# A Two-Helix Minibinder on the Helical Surface of Adenylate Kinase

A lone tyrosine supplies the only aromatic ring in this site on adenylate kinase from Candidatus Woesebacteria. Around it lies a mostly helical surface of aliphatic side chains bordered by lysines. A 63-residue minibinder was mutated against this surface, and each round was compared with the parent sequence, the best design up to that point. All structures and binding effects described here were predicted by computation, and none was measured in the laboratory.

Target sequence: MIIIILGPQGSGKGTQAKLLAEKYKLFHLEAGKILREVSEGNSRIKKMIDNGILISEDEMLGFVKNELKSNKINIAKIIFDGYPRTLKQYVVYKNWLKEEGQKEDYVIYLDLSEKESIRRLSARRVCDKCGQIYNLLTNPPKTNSCDECGGKLVQRDDDKPETIKKRLALFNHETKPLLAIFDKLGILIKINGEKPIEEIFNDIVRKLSSSK

Starting binder sequence: MSSSSSSSSSSERAEALLDAAAEIYGRVEKIIKERFKDDEEKQEELERLMEQMFLAMIEHMLQ

Computed backbone of the complex, before any changes:
Amino acid sequence: MIIIILGPQGSGKGTQAKLLAEKYKLFHLEAGKILREVSEGNSRIKKMIDNGILISEDEMLGFVKNELKSNKINIAKIIFDGYPRTLKQYVVYKNWLKEEGQKEDYVIYLDLSEKESIRRLSARRVCDKCGQIYNLLTNPPKTNSCDECGGKLVQRDDDKPETIKKRLALFNHETKPLLAIFDKLGILIKINGEKPIEEIFNDIVRKLSSSK
Amino acid sequence: MSSSSSSSSSSERAEALLDAAAEIYGRVEKIIKERFKDDEEKQEELERLMEQMFLAMIEHMLQ
Repeated sequence: MIIIILGPQGSGKGTQAKLLAEKYKLFHLEAGKILREVSEGNSRIKKMIDNGILISEDEMLGFVKNELKSNKINIAKIIFDGYPRTLKQYVVYKNWLKEEGQKEDYVIYLDLSEKESIRRLSARRVCDKCGQIYNLLTNPPKTNSCDECGGKLVQRDDDKPETIKKRLALFNHETKPLLAIFDKLGILIKINGEKPIEEIFNDIVRKLSSSK
Repeated sequence: MSSSSSSSSSSERAEALLDAAAEIYGRVEKIIKERFKDDEEKQEELERLMEQMFLAMIEHMLQ
């Protein structure tokens, strides 16, 4: 079983990917985590990511392959979280999977309005000492400080409304054309991402069971 | 064998056409990057045109 999960920032994509990975015994491949880890050792990539510049599709595929190799992962049991997300990425990804004798079985899209994405991301807070993540709307701290270490809770620089709008515009321009392809292939599952986490998960599982 | 079989056959045809289109796009993309590695502006222009052609072809093929 190979799943792609897509959605705008704030959609809860990573949470659902983790839950699905546990249920279906899949490796959770997190594109955002891979890029953050790679950027720690590479100043050029760090600058590109900090400026919102997409790395090349060939470089991204290389990082994905290295992640799978390092974890000795069975490519037939993966949930791809946030990859592929552009047409160029999909082209190199599809050629790679074909070489491996594989193809994606399902694409899950968590649908979230721009307004709700901005609302959720604007409410995100991070402890400046330990990095614990909170959300003032969905997972608030018990006090005005970090529950784990007492550190100060700060808003990420990229969670400001203008930056969020730019990232959402990029997502709509580059990722939404893929949804049309997946829909024509008959593998797209659209899910309302504005529901509680458990309801979204149940909706996904229900749709996966009926697609069989 | 009726609509279910027909739907599966249509999806299989769409997948085969997409596979062929993706392979060709990937080969041409590599040639563009190799031939114009020292001219980023020209490389980006050609890559943009290839993407537009691929999207138009996919939209037509999957109608």

In the starting model, the binder's first helix ran past the target's Tyr90, Val91, Lys94 and Asn95, reaching Glu57 and Asp58 near its end. The second helix returned across the target's Leu87, Pro177, Ile181 and Lys184. All mutations below were made in the binder.

## The middle of the first helix

The first round introduced Ala22Glu, which ranked lower than the parent sequence. The alanine had formed a backbone hydrogen bond to the target's Asn95, whereas the variant could not be placed on the target with confidence. A carboxylate may be costly to bury beside the target's Val91, even with lysines nearby.

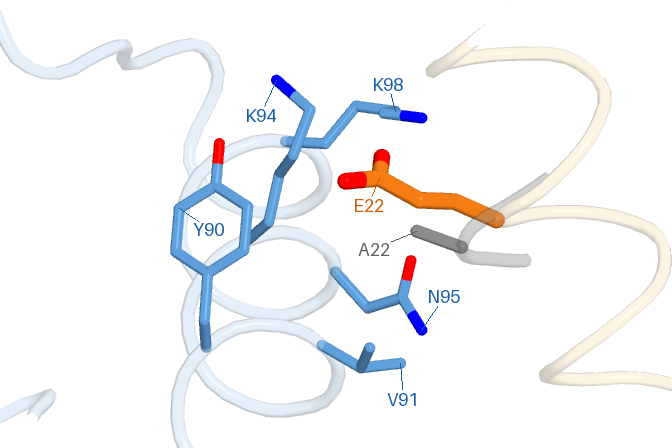
Ala22Glu is shown near the target's Tyr90, Val91, Lys94, Asn95 and Lys98, with the old side chain gray, the new one orange and target residues blue. Each close-up shows one of several predicted models, with close polar atoms joined by dashes; only those that persist from model to model count as bonds in the text.

Round 2 paired Ser11Ala with Ala22Thr, and the predicted effect was positive. Thr22 kept the backbone hydrogen bond to the target's Asn95 and added packing against Val91 and Lys94, while position 11 still only grazed the target. A small branched side chain plausibly filled space that alanine had left open, although neither mutation was tested alone. Both entered the parent sequence.

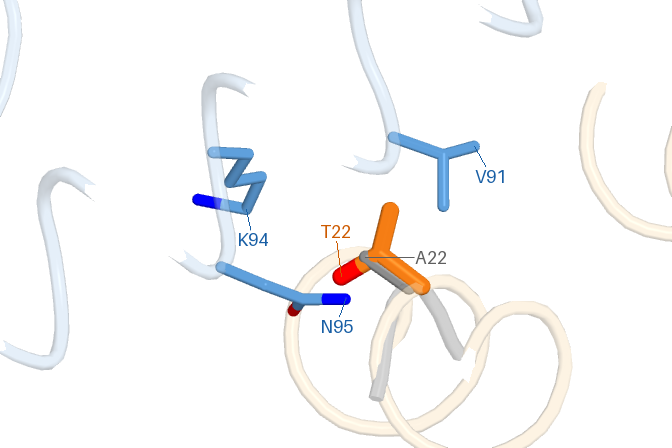
Ala22Thr is shown beside the target's Val91, Lys94 and Asn95.

## The second helix and its neighbors

Glu29Ala, Glu51Trp, Ile58Lys and Met61Gln, combined in round 3, were disfavored by the calculation. No reliable binding geometry emerged. Binder Ile58 had rested on the target's Ile181, so a charge there may have spoiled a hydrophobic contact. Positions 51 and 61 had touched the target only lightly, and removing Glu29 from beside the target's like-charged Glu57 did not rescue the set.

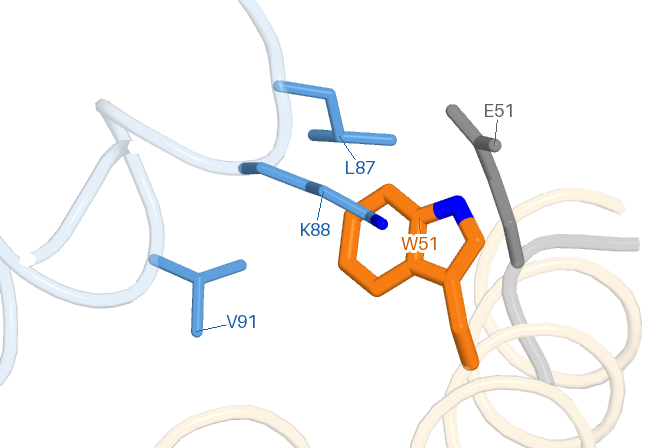
Glu51Trp is shown with the target's Leu87, Lys88 and Val91.

In round 4, a variant with Leu18Arg, Asp19Thr, Ile58Phe and Leu62Met scored far below the parent sequence. Its position on the target was uncertain. Leu18 had nestled among the target's Tyr90, Lys94, Ile181 and Leu185, a largely nonpolar setting that seems ill suited to arginine. The mutations also removed Asp19, the salt-bridge partner of target Lys94, and altered the side chains facing target Ile181 and Lys184, so the cause remained open.

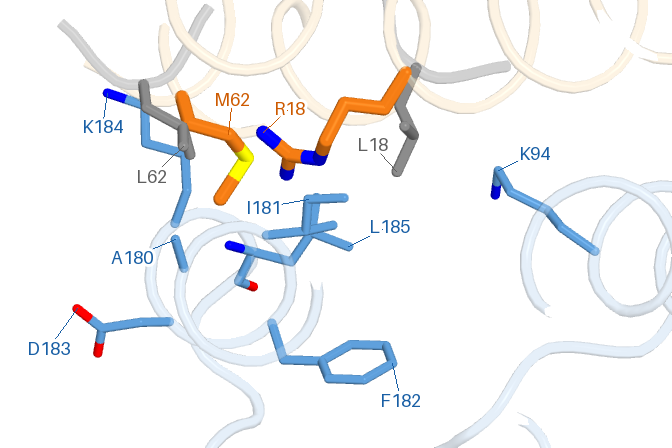
Leu18Arg and Leu62Met, overlaid on the parent's pose, are shown near the target's Lys94, Ala180, Ile181, Lys184 and Leu185.

Round 5 brought together Ala11Gly, Ala14Lys, Glu29Leu and Leu62Ile and left the ranking essentially unchanged. Leu29 replaced an unfavorable charge pairing with packing on the target's Lys88, and binder Tyr25 reached target Leu87. Meanwhile, positions 11 and 14 loosened their hold, position 62 lost target Ala180, and binder Ile58 lost target Ile181. Gains and losses may have cancelled, and the parent sequence was retained.

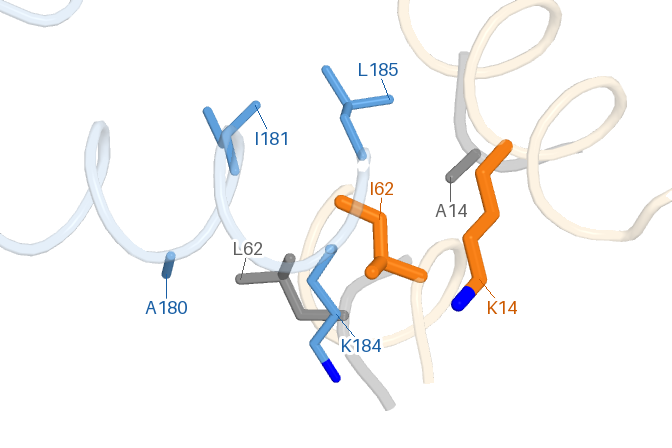
Leu62Ile and Ala14Lys are shown with the target's Ala180, Ile181, Lys184 and Leu185.

Leu62Val, alone in round 6, scored about level with the parent sequence. Leucine had lain against the target's Ala180 and Lys184, while the shorter valine merely brushed Lys184. Binder Met61 took up packing and a backbone hydrogen bond with that lysine, suggesting that the end of this helix could compensate for a smaller residue. The mutation was not kept.

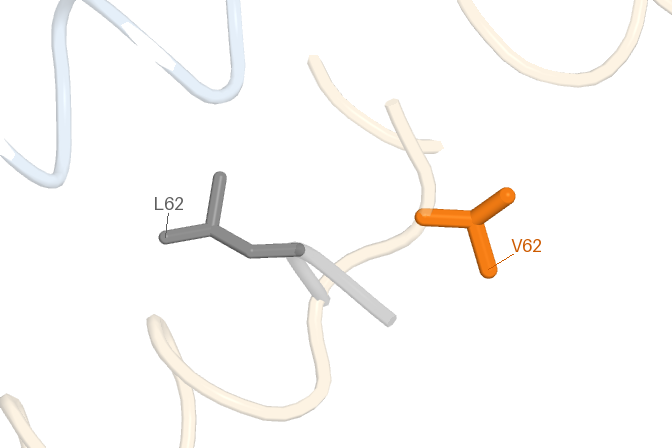
Leu62Val is shown with the old binder overlaid on the new pose and no target residue close enough to draw.

For Glu51Gln in round 7, the predicted effect was negative. The glutamate had been in marginal contact with the target's Lys88. The glutamine packed on target Leu87 instead, and binder Thr22 lost its packing on target Lys94. Since the two side chains are similar in size, the lost negative charge near a lysine was a possible cause, although the parent model showed no salt bridge there.

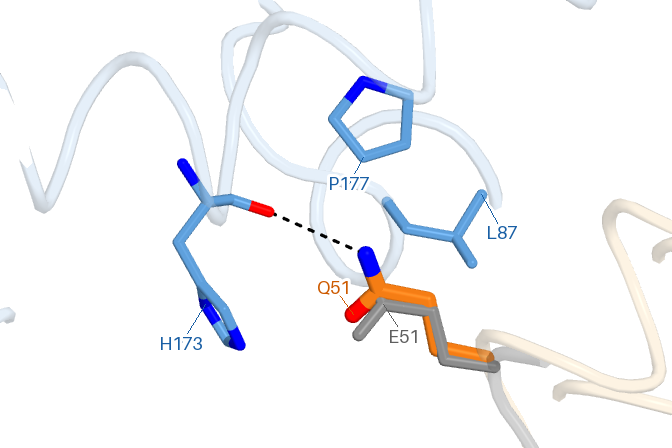
Glu51Gln, with the old binder overlaid on the new pose, is shown near the target's Leu87, His173 and Pro177.

## The valine pair and the charged rim

Round 8 tested Gly26Ile, which the calculation favored. Glycine had scarcely reached the target's Val91 and Asn95, but isoleucine packed against both and against Val92. Elsewhere, binder Glu51 gained a salt bridge to target Lys88 and binder Leu62 reached target Ile181, while binder Lys33 lost its bridge to target Glu57. The gain belonged to this single mutation, probably because it covered nonpolar surface that glycine could not. Ile26 was carried forward.

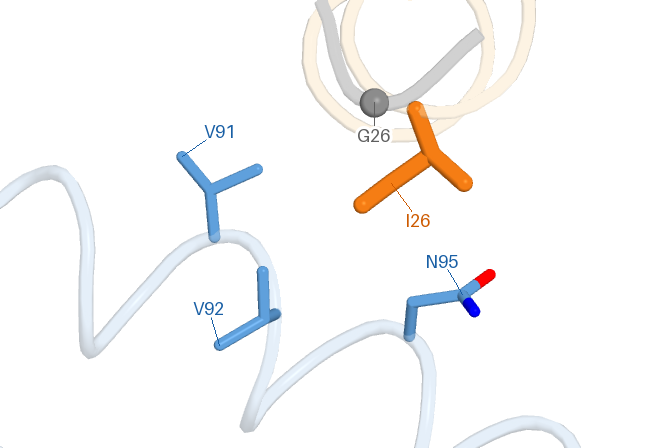
Gly26Ile is shown against the target's Val91, Val92 and Asn95.

With Glu15Asp, Ile26Ala, Lys33Arg and Glu51Thr, the round 9 design ranked far lower. Alanine gave up most of the packing around the target's valines, and Thr51 could not sustain the salt bridge to target Lys88. Asp15 bridged the target's Lys94 as well as Lys103, and Arg33 bridged both Glu57 and Asp58. These extra charge pairs apparently did not offset the losses.

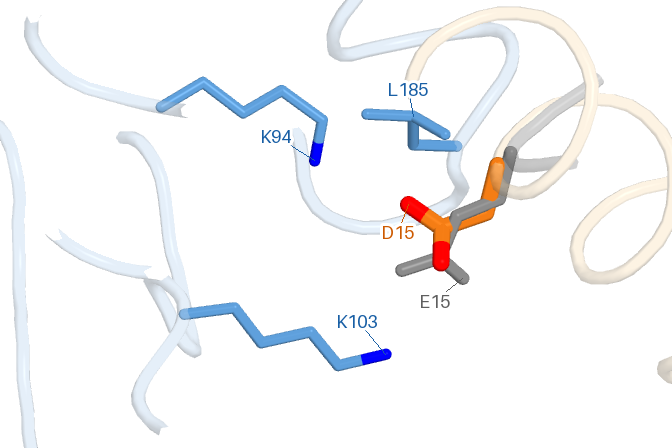
Glu15Asp is shown with the target's Lys94, Lys103 and Leu185.

Ala14Gly, Glu15Asp, Ile26Leu and Lys33His followed in round 10 and were strongly disfavored. Leu26 contacted the same target residues as isoleucine, so its contacts did not explain the drop. Gly14 lost the packing on target Lys184, Asp15 lost that on target Leu185, and His33 abandoned the salt bridge to target Asp58. Binder Ala11, Met61 and Leu62 also lost packing, suggesting a general loosening around the target's Ile181 and Leu185.

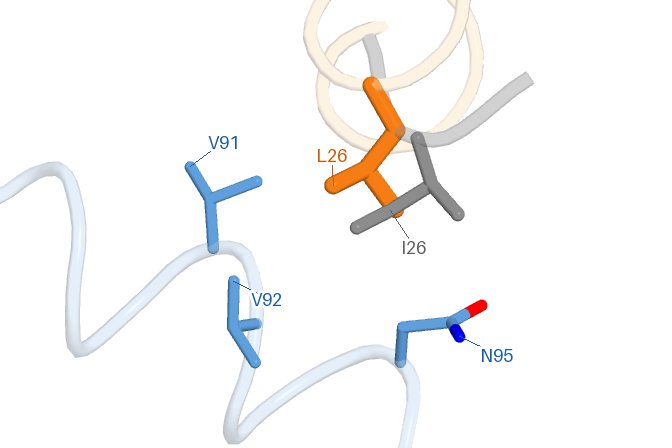
Ile26Leu is shown beside the target's Val91, Val92 and Asn95.

Round 11 combined Ser4Pro, Glu12Gln, Ile26Ala and Leu62Val, and it scored below the parent sequence. Positions 4 and 12 had no consistent target contact before or after. Ala26 again made only faint contact, and Val62 kept target Lys184 but lost Ala180 and Ile181. The binder shifted, gaining hydrogen bonds to target Asn95 but losing packing at its own positions 11, 14 and 15. Because Leu62Val had been neutral earlier, the shortening at position 26 was the likelier cause.

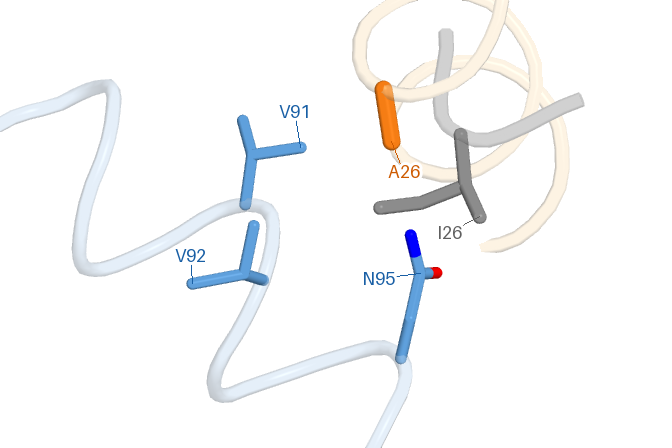
Ile26Ala is shown with the target's Val91, Val92 and Asn95.

## The surface around Tyr90 and Leu185

The predicted effect of Leu18Gln, Thr22Leu, Tyr25Ile and Ile58Val in round 12 was strongly negative. The calculation found no dependable arrangement of the complex. All the replaced residues had packed on the target: Leu18 around Tyr90, Thr22 and Tyr25 on Val91, and Ile58 on Ile181. A polar amide at position 18 or a longer side chain at 22 could each have disturbed the fit, but their effects could not be separated.

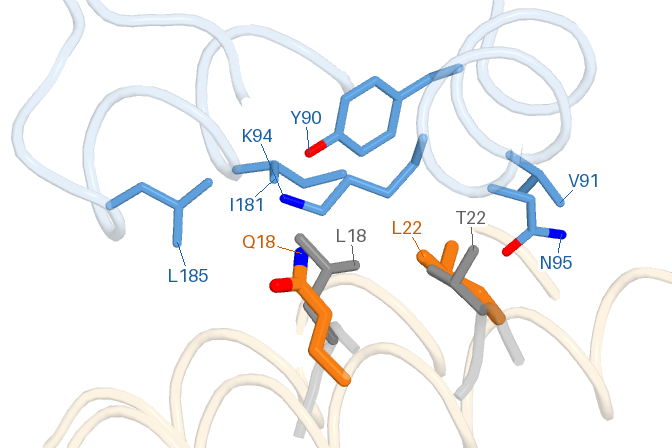
Leu18Gln and Thr22Leu are shown near the target's Tyr90, Val91, Lys94, Asn95, Ile181 and Leu185.

Round 13 introduced Leu18Asp, Glu51Met, Leu55Asp and Leu62Ile, and the variant ranked far lower. It too lacked a trustworthy model of binding. The aspartates put charges where leucines had faced the target's Tyr90 and Leu185 and, more loosely, Leu87, while Met51 could not form the salt bridge to target Lys88. Arginine, glutamine and aspartate at position 18 had each accompanied a large drop, pointing to a need for nonpolar packing, though none was tried in isolation.

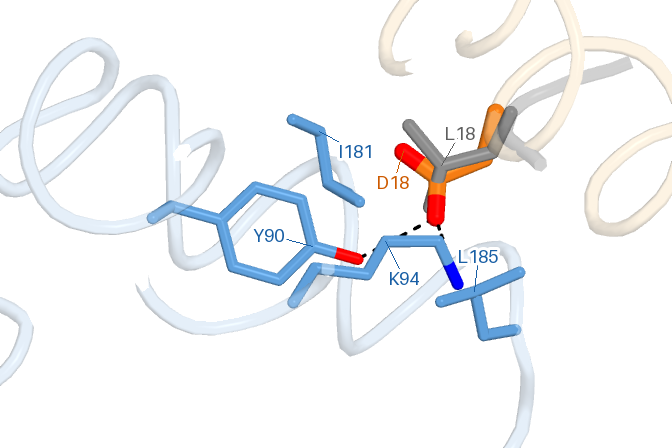
Leu18Asp is shown among the target's Tyr90, Lys94, Ile181 and Leu185.

The single mutation Ser10Ile was disfavored in round 14. Serine had hydrogen-bonded to the target's Lys184, whereas isoleucine found no lasting partner. Binder Ala11 and Ala14 lost their packing on target Leu185 and Lys184, and binder Glu15 switched from target Lys103 to Lys94. Some contacts appeared elsewhere, but the small hydroxyl group may have helped seat this part of the helix.

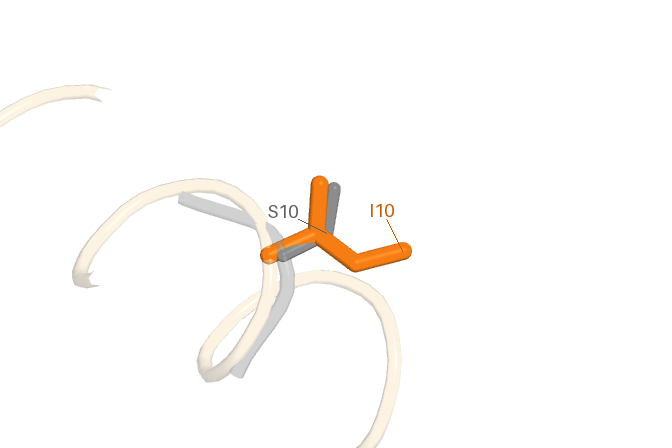
Ser10Ile is shown with the old binder overlaid on the new pose and no target residue within drawing range.

## The contacts at Ile181, Lys184 and Val91

In round 15, Glu23Pro, Ile58Phe, Glu59Asp and Leu62Met together scored above the parent sequence. Phe58 spanned the target's Ile181 and Lys184, where isoleucine had packed on Ile181 alone, and Met62 retained only Lys184. Pro23 and Asp59 had no steady target partners, and binder Leu18 traded target Tyr90 for Ile181. The broader aromatic contact was a plausible contributor. Ile58Phe and Leu62Met had also been present in round 4, which cast further suspicion on that round's mutations at positions 18 and 19. The whole set was adopted.

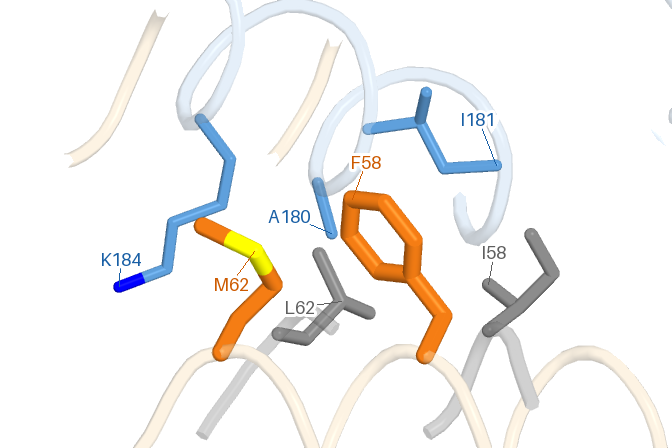
Leu62Met and Ile58Phe are shown beside the target's Ala180, Ile181 and Lys184.

Thr22Val, Glu29Leu, Lys33Arg and Met62Val made up round 16, and the design ranked higher. Valine, shaped like threonine but nonpolar, extended the packing at position 22 from target Val91 to Lys94 and Asn95. Leu29 stayed on target Lys88 without the repulsion from Glu57. Arg33 kept the salt bridge to target Glu57, though close to the like-charged Lys88, and Val62 still met target Lys184. The last three residues had all appeared earlier in neutral or lower-ranking designs, so Val22 or the combination may have been responsible. This variant became the parent sequence.

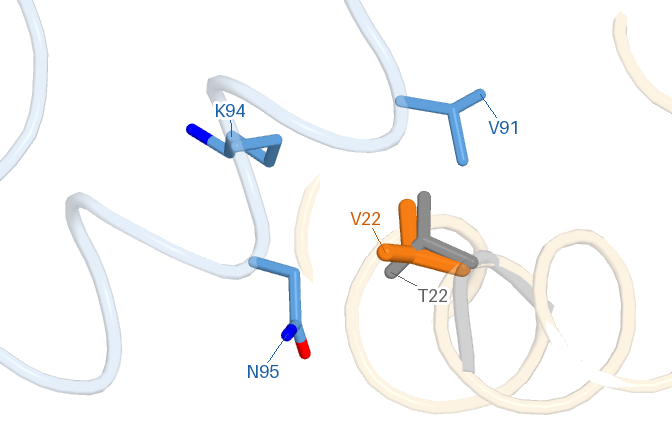
Thr22Val is shown against the target's Val91, Lys94 and Asn95.

Round 17 tested Gln63Ala, whose predicted effect was neutral. The terminal glutamine had only skimmed the target's Lys184, and alanine made no regular contact. Binder Met61 replaced Val62 against that lysine, again suggesting an adaptable helix end. The parent sequence stayed as it was.

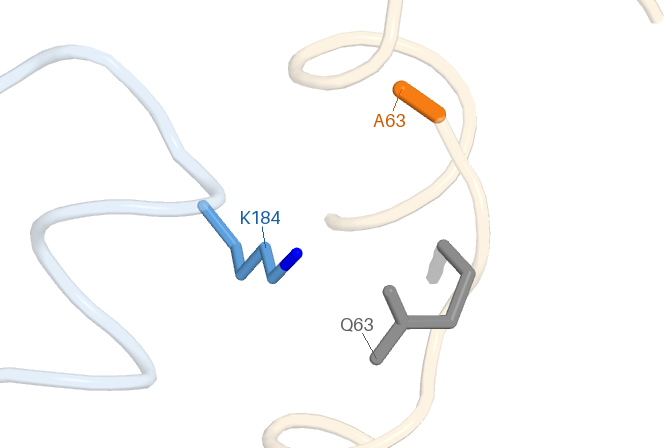
Gln63Ala is shown near the target's Lys184.

## The whole interface

The best design was the one from round 16, which ranked far higher than the starting binder and had a confidently predicted interface.

Final binder sequence: MSSSSSSSSSAERAEALLDAAVPIYIRVLKIIRERFKDDEEKQEELERLMEQMFLAMFDHMVQ

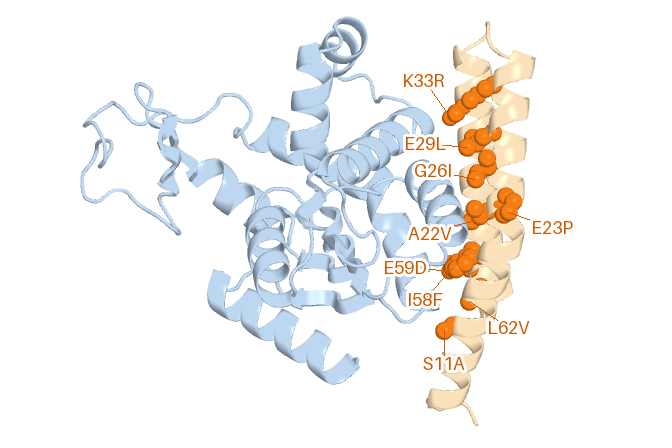
The final complex is shown with the target pale blue, the binder pale orange and the side chains that differ from the start as orange spheres.

The predictions favored a continuous nonpolar face on the binder's first helix. It comprised leucine at position 18 against the target's Tyr90 and Leu185, a small branched residue at 22 against Val91, and isoleucine at 26 over Val91, Val92 and Asn95. The preference at 26 had the most direct support, from a single mutation. Binder Tyr25 and Leu29 extended this face to the target's Leu87 and Lys88, and alanines at 11 and 14 sat against Leu185. On the second helix, Phe54 and Leu55 covered target Leu87, and Phe58 lay across target Ile181 and Lys184. Positions 62 and 63 tolerated smaller side chains.

At the rim, the favored design offered acidic residues to the target's lysines: Glu15 to Lys94, Asp19 to Lys98, Glu47 to Lys88 and Asp59 to Lys184. Binder Arg33 met the target's Glu57. Serine at 10 and glutamate at 51 were also preferred to the replacements tried, even though their partners varied between models.

The calculations argued against glutamate at position 22 and, less directly, against polar or charged residues at 18, charges at 55 or 58, and shrinking 26 to alanine. They favored keeping the central packing intact, with charge pairs arranged around it.